Biochemist: The target is a DUF1871 family protein from Streptomyces sp. TRM68367: MQPVDVHSNLRFLLNEWDPVGVADTVQDEYDCLIDPLLTRLRAGAGRAAIGEFLGSELEDHFALDPQPQEVDQLADRLVAWWSTIGAA

The starting nanobody, numbered sequentially, is: QVQLQESGGGLVQAGGSLRLSCAASGNTDSIRAYGWYRQAPGKEREFVAGIVRSNTYYADSVKGRFTISRDNAKNTVYLQMNSLKPEDTAVYYCAALPRFDPDYYWGQGTQVTVSS

Predicted complex (target, then binder):
């Protein structure tokens, strides 16, 4: 069973990140990323694995050209977030 | 560097209301998102509410009871807490999320205690 507050927290973080640039009008654009990210974080994935997933999803799912700095920024934030809430 | 100072906590009976404030100072130009988190004794820090520009996000446990808002002129973020329950008892922390820095800025926290 997945904690609801963790899910809502990750949605907030993804919409702050907003690589497509639609968060002002759509708040669920990145919801497809939530469960895969949580699965990886729960399995102990570090920033490199999280970054690889994000870069792949930006290219394959969102048809964007993944910029390393953009990907690395969120990956670092997610790993730090996961540690801060004590889930790591 | 950003400093956050929470205020407005206190003791309140179940069903009551409180309004928390988080005053931001320092280099706030890069901060586009603020959040409220809470931590009860013996528990992990959990998400309560977040705001990105004018878009708001809530934990399901507080949706419909709590409202996050901001006053850009005062560099202040608010959490209006209505219909408080004993389960809402916690230290509430304000967080600022810089656009180009993965690290959070955190306040010192303000205690909210809800008695039945």
């Amino acid at each position: 069973m997945q904690p609801v507050d963790v899910h809502s927290n990750l949605r907030f973080l993804l919409n702050e990140w907003d690589p497509v640039g639609v968060a002002d009008t759509v708040q669920d654009e990145y919801d497809c990323l939530i469960d895969p990210l949580l699965t990886r974080l729960r399995a102990g994935a570090g920033r490199a694995a999280i970054g690889e997933f994000l870069g792949s999803e930006l290219e394959d799912h969102f048809a964007l050209d993944p910029q390393p700095q953009e990907v690395d920024q969120l990956a670092d934030r997610l790993v730090a977030w996961w540690s801060t809430i004590g889930a790591a | 560097q950003v400093q956050l100072q929470e205020s407005g906590g206190g003791l309140v009976q179940a069903g009551g209301s409180l309004r928390l404030s988080c005053a931001a100072s320092g280099n706030t130009d890069s901060i586009r998102a603020y959040g409220w988190y809470r931590q009860a004794p013996g528990k992990e820090r959990e998400f309560v509410a977040g705001i990105v520009r004018s878009n708001t996000y809530y934990a399901d446990s507080v949706k419909g009871r709590f409202t996050i808002s901001r006053d850009n002129a005062k560099n202040t973020v608010y959490l209006q807490m209505n219909s408080l329950k004993p389960e809402d008892t916690a230290v509430y922390y304000c967080a600022a999320l810089p656009r180009f820095d993965p690290d959070y800025y955190w306040g010192q926290g303000t205690q909210v205690t809800v008695s039945s």

Structural biologist: All structures and mutation effects here are computed predictions, not measurements.

Biochemist: Do the binder mutations p.Gly50Asp and p.Val52Ile improve or spoil binding?

Structural biologist: They spoil predicted binding badly, leaving no reliable complex. In CDR2, Gly50 grazes target Phe12, while Val52 rests against Phe12 and target Glu16. Burying a charge or adding bulk there may be disruptive. The starting design remains the template.

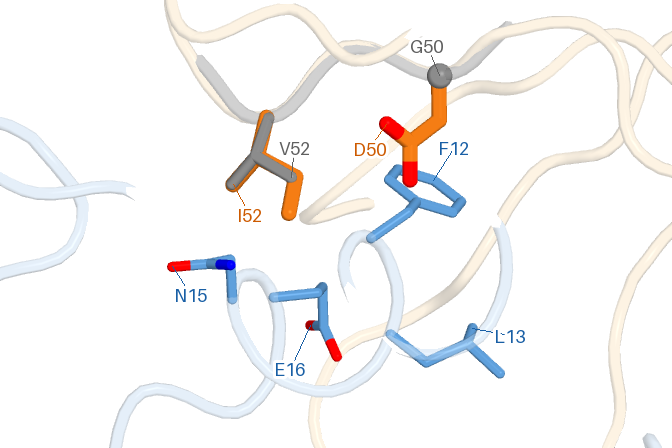
Binder p.Gly50Asp and p.Val52Ile, overlaid on the earlier pose near target Phe12 and Glu16, with old side chains gray, new ones orange and target residues blue. Only one of the repeated predictions is pictured each time, with dashes for its possible hydrogen bonds; only those that persist from model to model count as bonds in the text.

Biochemist: How do p.Thr56Gly and p.Pro98Lys alter the interaction?

Structural biologist: They enhance it in the prediction, and this becomes the template. Thr56 only brushes target Gln27, whereas Gly56 hydrogen-bonds to it through the backbone, perhaps helped by glycine's flexibility. In CDR3, Lys98 keeps proline's backbone bond to target Arg77. Either mutation could be responsible.

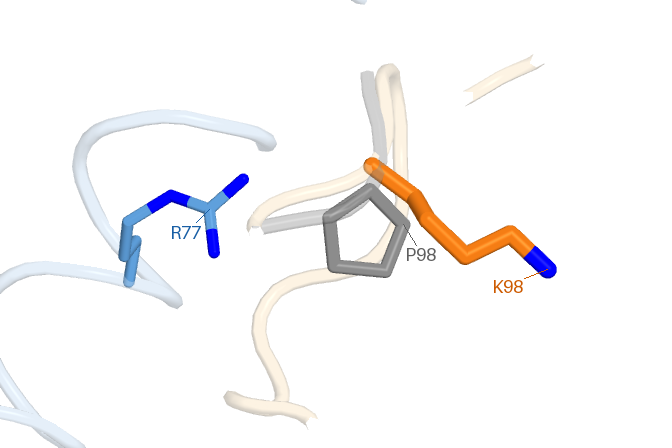
Binder p.Pro98Lys beside target Arg77.

Biochemist: Is p.Lys98Val with p.Tyr104Lys a gain-of-binding variant?

Structural biologist: No, it is predicted to lose binding, so the template stands. Val98 preserves the backbone bond to target Arg77, but Lys104 hardly reaches target Trp81, where tyrosine packs. A charge may suit that hydrophobic spot poorly.

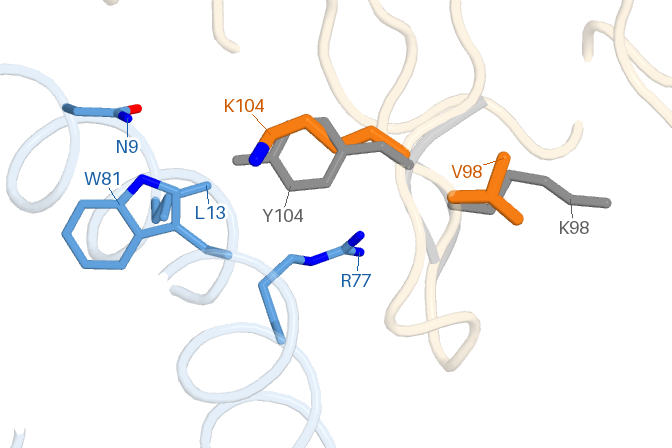
Binder p.Lys98Val and p.Tyr104Lys near target Arg77 and Trp81.

Biochemist: Do p.Lys98Arg and p.Phe100Ser help or hurt?

Structural biologist: Apparently neither, in the prediction, and they are not kept. Arg98 retains the bond to target Arg77, as expected of a backbone contact. Ser100 gives up phenylalanine's packing against target Gln69 and just skims target Gln73, so that packing seems dispensable.

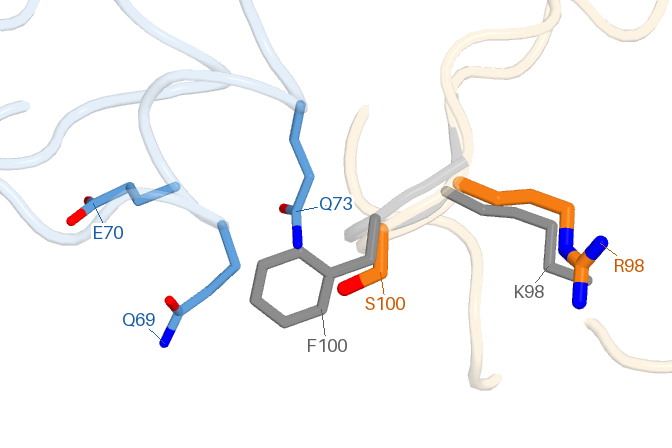
Binder p.Lys98Arg and p.Phe100Ser, with target Gln69, Glu70 and Gln73.

Biochemist: What is the effect of p.Tyr57Asp with p.Leu97Phe?

Structural biologist: The modelled interaction is greatly diminished, and both are dropped. Tyr57 lies across target Arg11, Phe12, Asn15 and Gln27, hydrogen-bonding to Asn15. The smaller aspartate keeps only Phe12 and a bond to Gln27. Phe97 adds target Leu13 to leucine's partners, Phe12, Glu16 and Arg77, so the lost tyrosine looks the likelier cause.

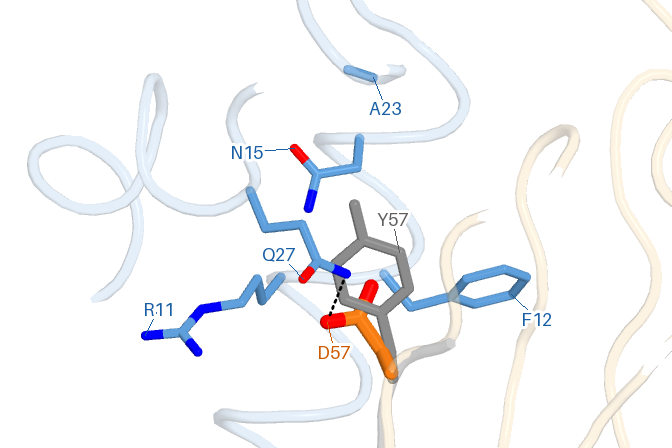
Binder p.Tyr57Asp among target Arg11, Phe12, Asn15 and Gln27.

Biochemist: Does p.Gly50Ala with p.Leu97Phe gain binding?

Structural biologist: No, predicted binding falls, and the template stays. Ala50 presses on target Phe12, and Phe97 reaches target Leu13 but loses Glu16. Binder Ala33, Val52 and Asn55 also shed contacts, suggesting that extra bulk around Phe12 displaces the loops.

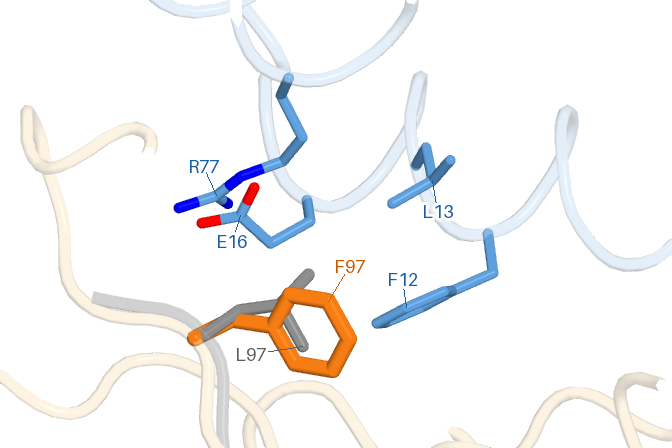
Binder p.Leu97Phe among target Phe12, Leu13, Glu16 and Arg77.

Biochemist: Do p.Tyr57Arg and p.Tyr58Leu improve or spoil things?

Structural biologist: They severely spoil modelled binding and are discarded. Arg57 bonds to target Gln27 but abandons Phe12 and Asn15, and brings positive charge near target Arg11. Leu58 loses tyrosine's backbone bond to target Ser8. Both changes plausibly loosen CDR2.

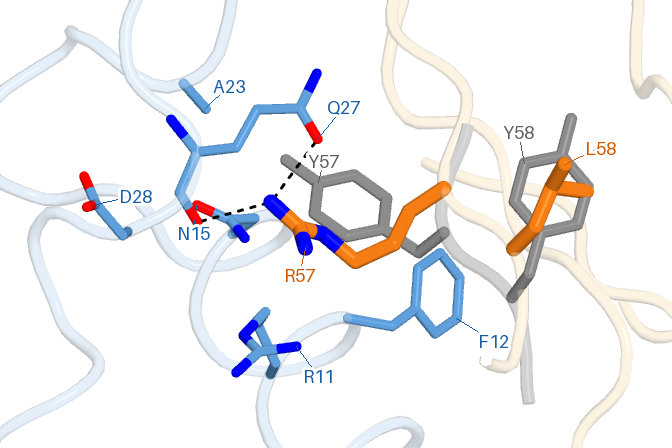
Binder p.Tyr57Arg and p.Tyr58Leu near target Arg11, Phe12 and Gln27.

Biochemist: How do p.Asn55Leu and p.Leu97Trp change the interaction?

Structural biologist: The prediction has it diminished, so the template holds. Leu55 trades a hydrogen bond to the target's Ala23 backbone for packing against Asp24 and Thr25. Trp97 adds target Leu13, while binder Pro102 leaves target Asp76. The large ring may shift CDR3, though the effects aren't separated.

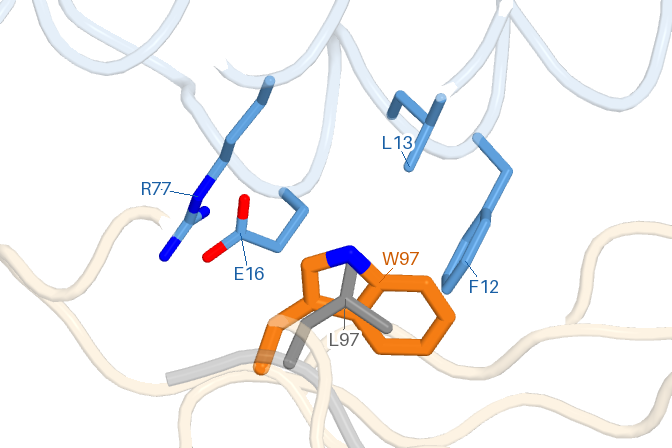
Binder p.Leu97Trp among target Phe12, Leu13, Glu16 and Arg77.

Biochemist: Should p.Arg32Tyr with p.Tyr57Leu count as a gain?

Structural biologist: No, it is a large predicted loss and is set aside. In CDR1, Arg32 forms a salt bridge with target Glu16 and bonds to the backbone of Glu16 and Trp17, whereas tyrosine scarcely meets Glu16. Leu57 keeps the packing partners but cannot hydrogen-bond to target Asn15. Either polar loss could matter.

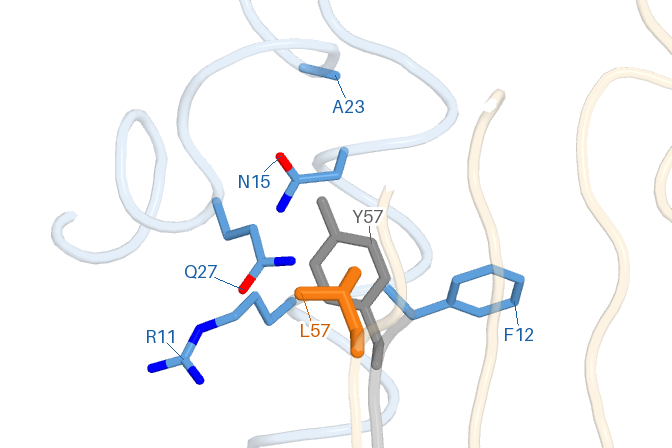
Binder p.Tyr57Leu among target Arg11, Phe12, Asn15 and Gln27.

Biochemist: Are p.Tyr34Glu and p.Arg53Gln helpful or harmful?

Structural biologist: Seemingly neither for predicted binding, so nothing carries forward. Position 34 stays marginal to target Phe12. Gln53 still lies against target Asp24 but forfeits arginine's salt bridges to it and Asp18, and binder Arg32 loses its bridge to target Glu16. These charge pairs appear to contribute little.

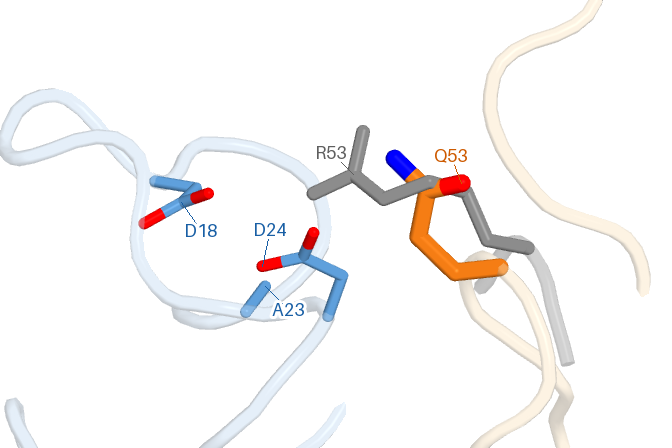
Binder p.Arg53Gln near target Asp18 and Asp24.

Biochemist: What do p.Phe100Leu and p.Pro102Ile do to the interaction?

Structural biologist: They diminish it in the model and are not retained. Leu100 packs against target Gln73 instead of Gln69, and Ile102 keeps target Asp76 but loses Arg77. Since serine is tolerated at 100, I suspect that proline's rigidity helps shape CDR3.

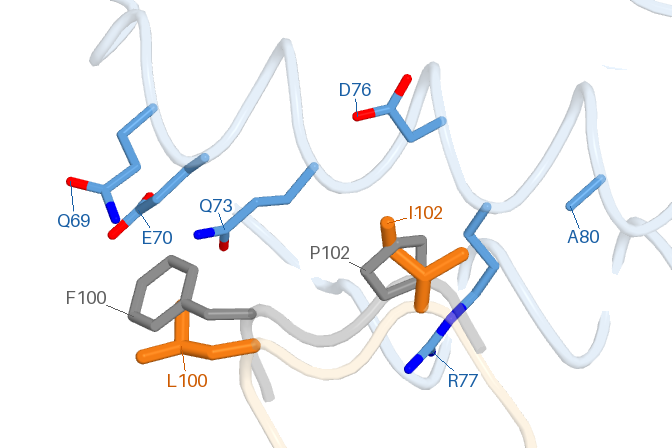
Binder p.Phe100Leu and p.Pro102Ile near target Gln69, Gln73, Asp76 and Arg77.

Biochemist: Is p.Arg53Asn with p.Tyr58Phe a gain-of-binding pair?

Structural biologist: No, it is computed to be neutral, leaving the template unchanged. Asn53 replaces the salt bridges with a hydrogen bond to target Asp24. Phe58 preserves the backbone bond to target Ser8, so the hydroxyl seems unnecessary.

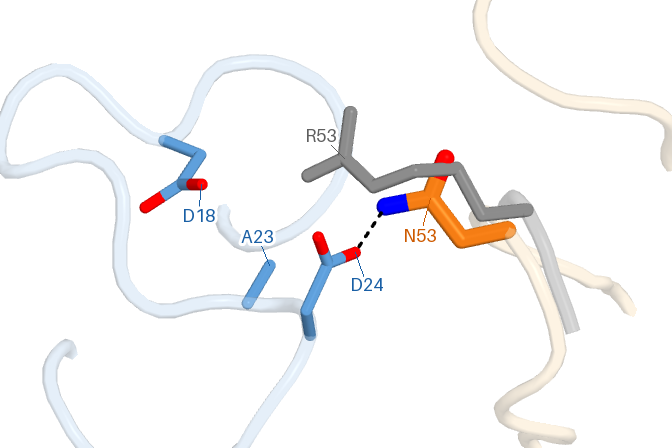
Binder p.Arg53Asn near target Asp18 and Asp24.

Biochemist: Do p.Ala59Gly and p.Tyr104Leu improve or spoil binding?

Structural biologist: They improve predicted binding, giving a new template. Yet Gly59 eases away from target Asp5, and Leu104 leaves target Trp81 and only grazes Arg77. The contacts don't explain this gain.

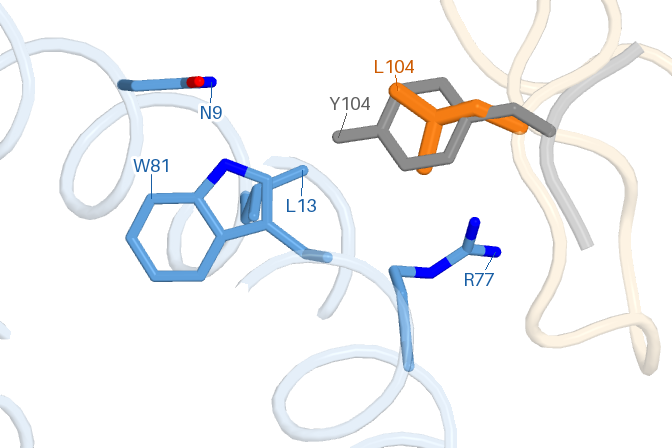
Binder p.Tyr104Leu near target Arg77 and Trp81.

Biochemist: How does p.Gly59Ala with p.Asp101Gln affect the interaction?

Structural biologist: The modelled interaction is essentially unaltered, so we keep the template. Ala59 restores packing against target Asp5, and Gln101 retains aspartate's backbone bond to target Arg77. Binder Arg99 gains a salt bridge to target Glu70, without evident net benefit.

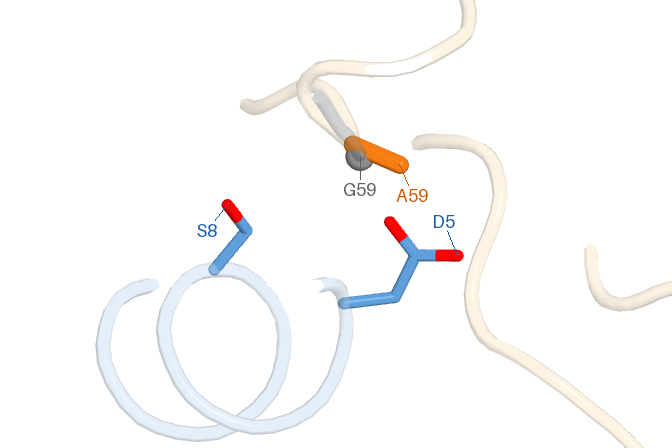
Binder p.Gly59Ala beside target Asp5 and Ser8.

Biochemist: Do p.Arg32Asn and p.Tyr34Arg gain binding?

Structural biologist: No, the prediction is neutral, and neither is adopted. Asn32 lacks the salt bridge but hydrogen-bonds to both the backbone and side chain of target Glu16, suggesting that bonding matters more than charge here. Arg34, like tyrosine, only skims target Phe12.

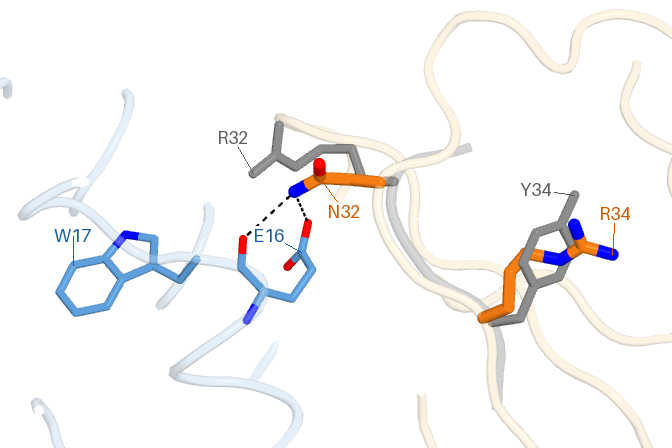
Binder p.Arg32Asn and p.Tyr34Arg near target Glu16 and Trp17.

Biochemist: Do p.Gly35Asp and p.Gly59Glu help or hurt?

Structural biologist: They hurt predicted binding severely, with no dependable docking, and are rejected. Gly35 lies just beside target Phe12, and Gly59 near target Asp5. The new carboxylates could crowd the ring and repel the aspartate, respectively.

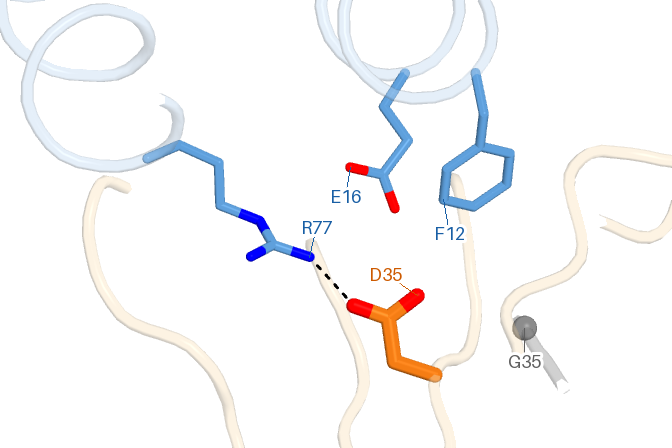
Binder p.Gly35Asp near target Phe12, Glu16 and Arg77.

Biochemist: What happens to the interaction with p.Ala33Asp and p.Pro102Tyr?

Structural biologist: It is predicted to weaken, so the template remains. Asp33 loses alanine's contact with target Phe12 and sets a negative charge beside target Glu16. Tyr102 keeps target Asp76 and adds Gln73, but removes proline's constraint. Either could be costly.

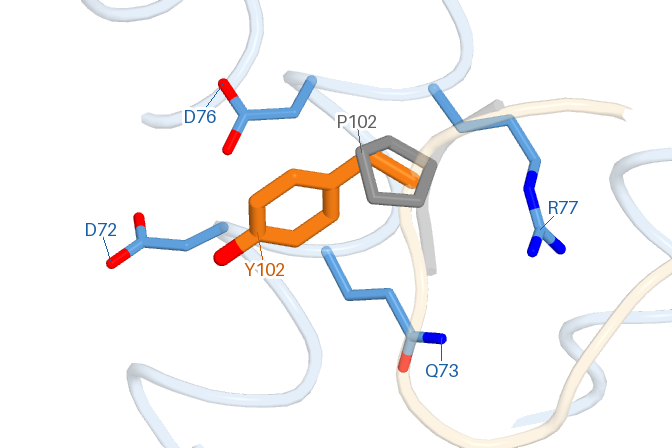
Binder p.Pro102Tyr near target Gln73, Asp76 and Arg77.

Biochemist: Is p.Asn55Leu with p.Asp101Gln a gain-of-binding variant?

Structural biologist: Yes, it gains predicted binding and becomes the template. Leu55 exchanges the bond to target Ala23 for packing along target Asp24 and Thr25, keeping Gln27. Gln101 holds the backbone bond to target Arg77, and binder Arg99 again pairs with target Glu70. Neither mutation is tested alone, but this suggests Trp97 drove the earlier loss with Leu55.

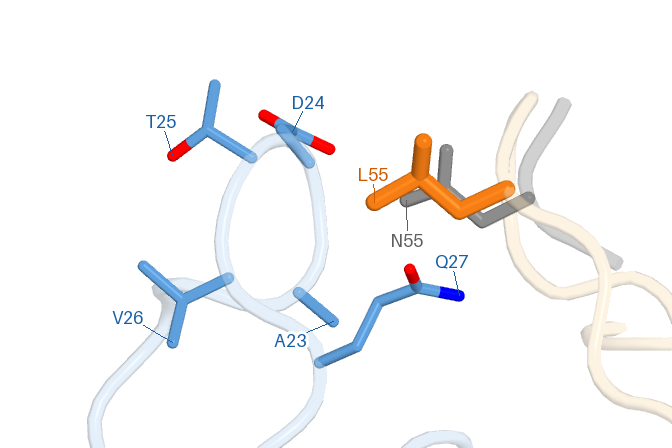
Binder p.Asn55Leu beside target Ala23, Asp24, Thr25 and Gln27.

Biochemist: Do p.Leu97Lys and p.Phe100Thr improve or spoil binding?

Structural biologist: They spoil it drastically in the prediction, which finds no credible complex, and the template stands. Leu97 nestles among target Phe12, Glu16 and Arg77, where lysine would probably bury a charge near the arginine. Phe100's packing against target Gln69 and Gln73 seems less critical, given the serine trial.

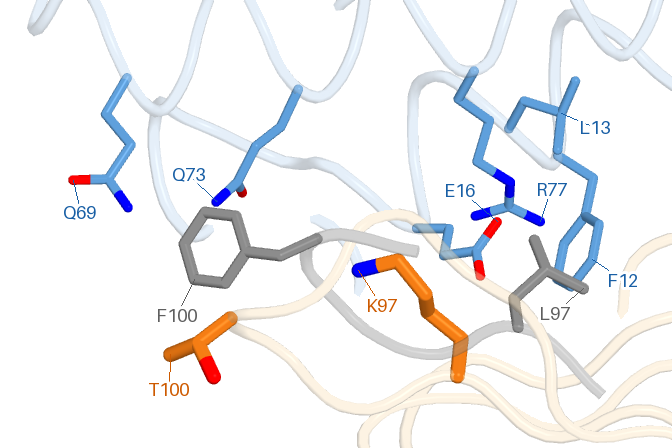
Binder p.Leu97Lys and p.Phe100Thr near target Phe12, Glu16, Gln69, Gln73 and Arg77.

Biochemist: Which design is best overall?

Structural biologist: The current template, carrying p.Asn55Leu, p.Thr56Gly, p.Ala59Gly, p.Pro98Lys, p.Asp101Gln and p.Tyr104Leu. Its interface is confidently modelled and its predicted binding far exceeds the start's: QVQLQESGGGLVQAGGSLRLSCAASGNTDSIRAYGWYRQAPGKEREFVAGIVRSLGYYGDSVKGRFTISRDNAKNTVYLQMNSLKPEDTAVYYCAALKRFQPDLYWGQGTQVTVSS

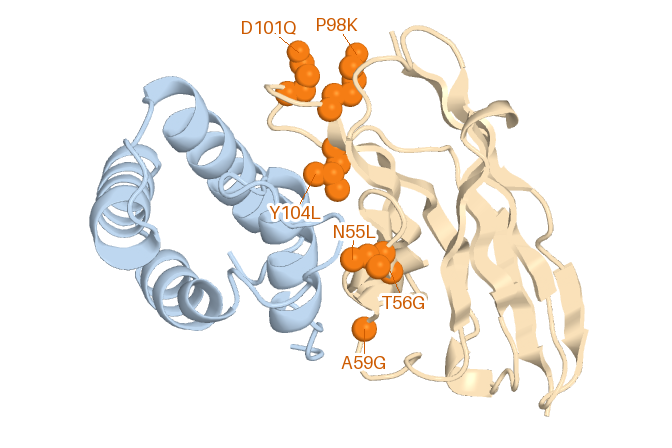
The final complex, with the target pale blue, the binder pale orange and the changed side chains as orange spheres.

Biochemist: What does this target want from a binder?

Structural biologist: With the caveat that mutations come in pairs, the predictions favor a snug, uncharged surround for target Phe12: binder Ala33, Phe47, Val52 and Leu97, with glycines at 35 and 50. They favor Tyr57, combining broad packing with a hydrogen bond to target Asn15, and a donor such as arginine or asparagine at 32 for target Glu16. Leu55 and Gly56 suit the target's Asp24–Gln27 loop. The backbone at 58 holds target Ser8, and that at 98 and 101 holds target Arg77, preferably with proline at 102. Positions 34, 53 and 100 look more forgiving.

The predictions disfavor replacing Tyr57, putting aromatics or lysine at 97, and placing acids against target Phe12 or Glu16.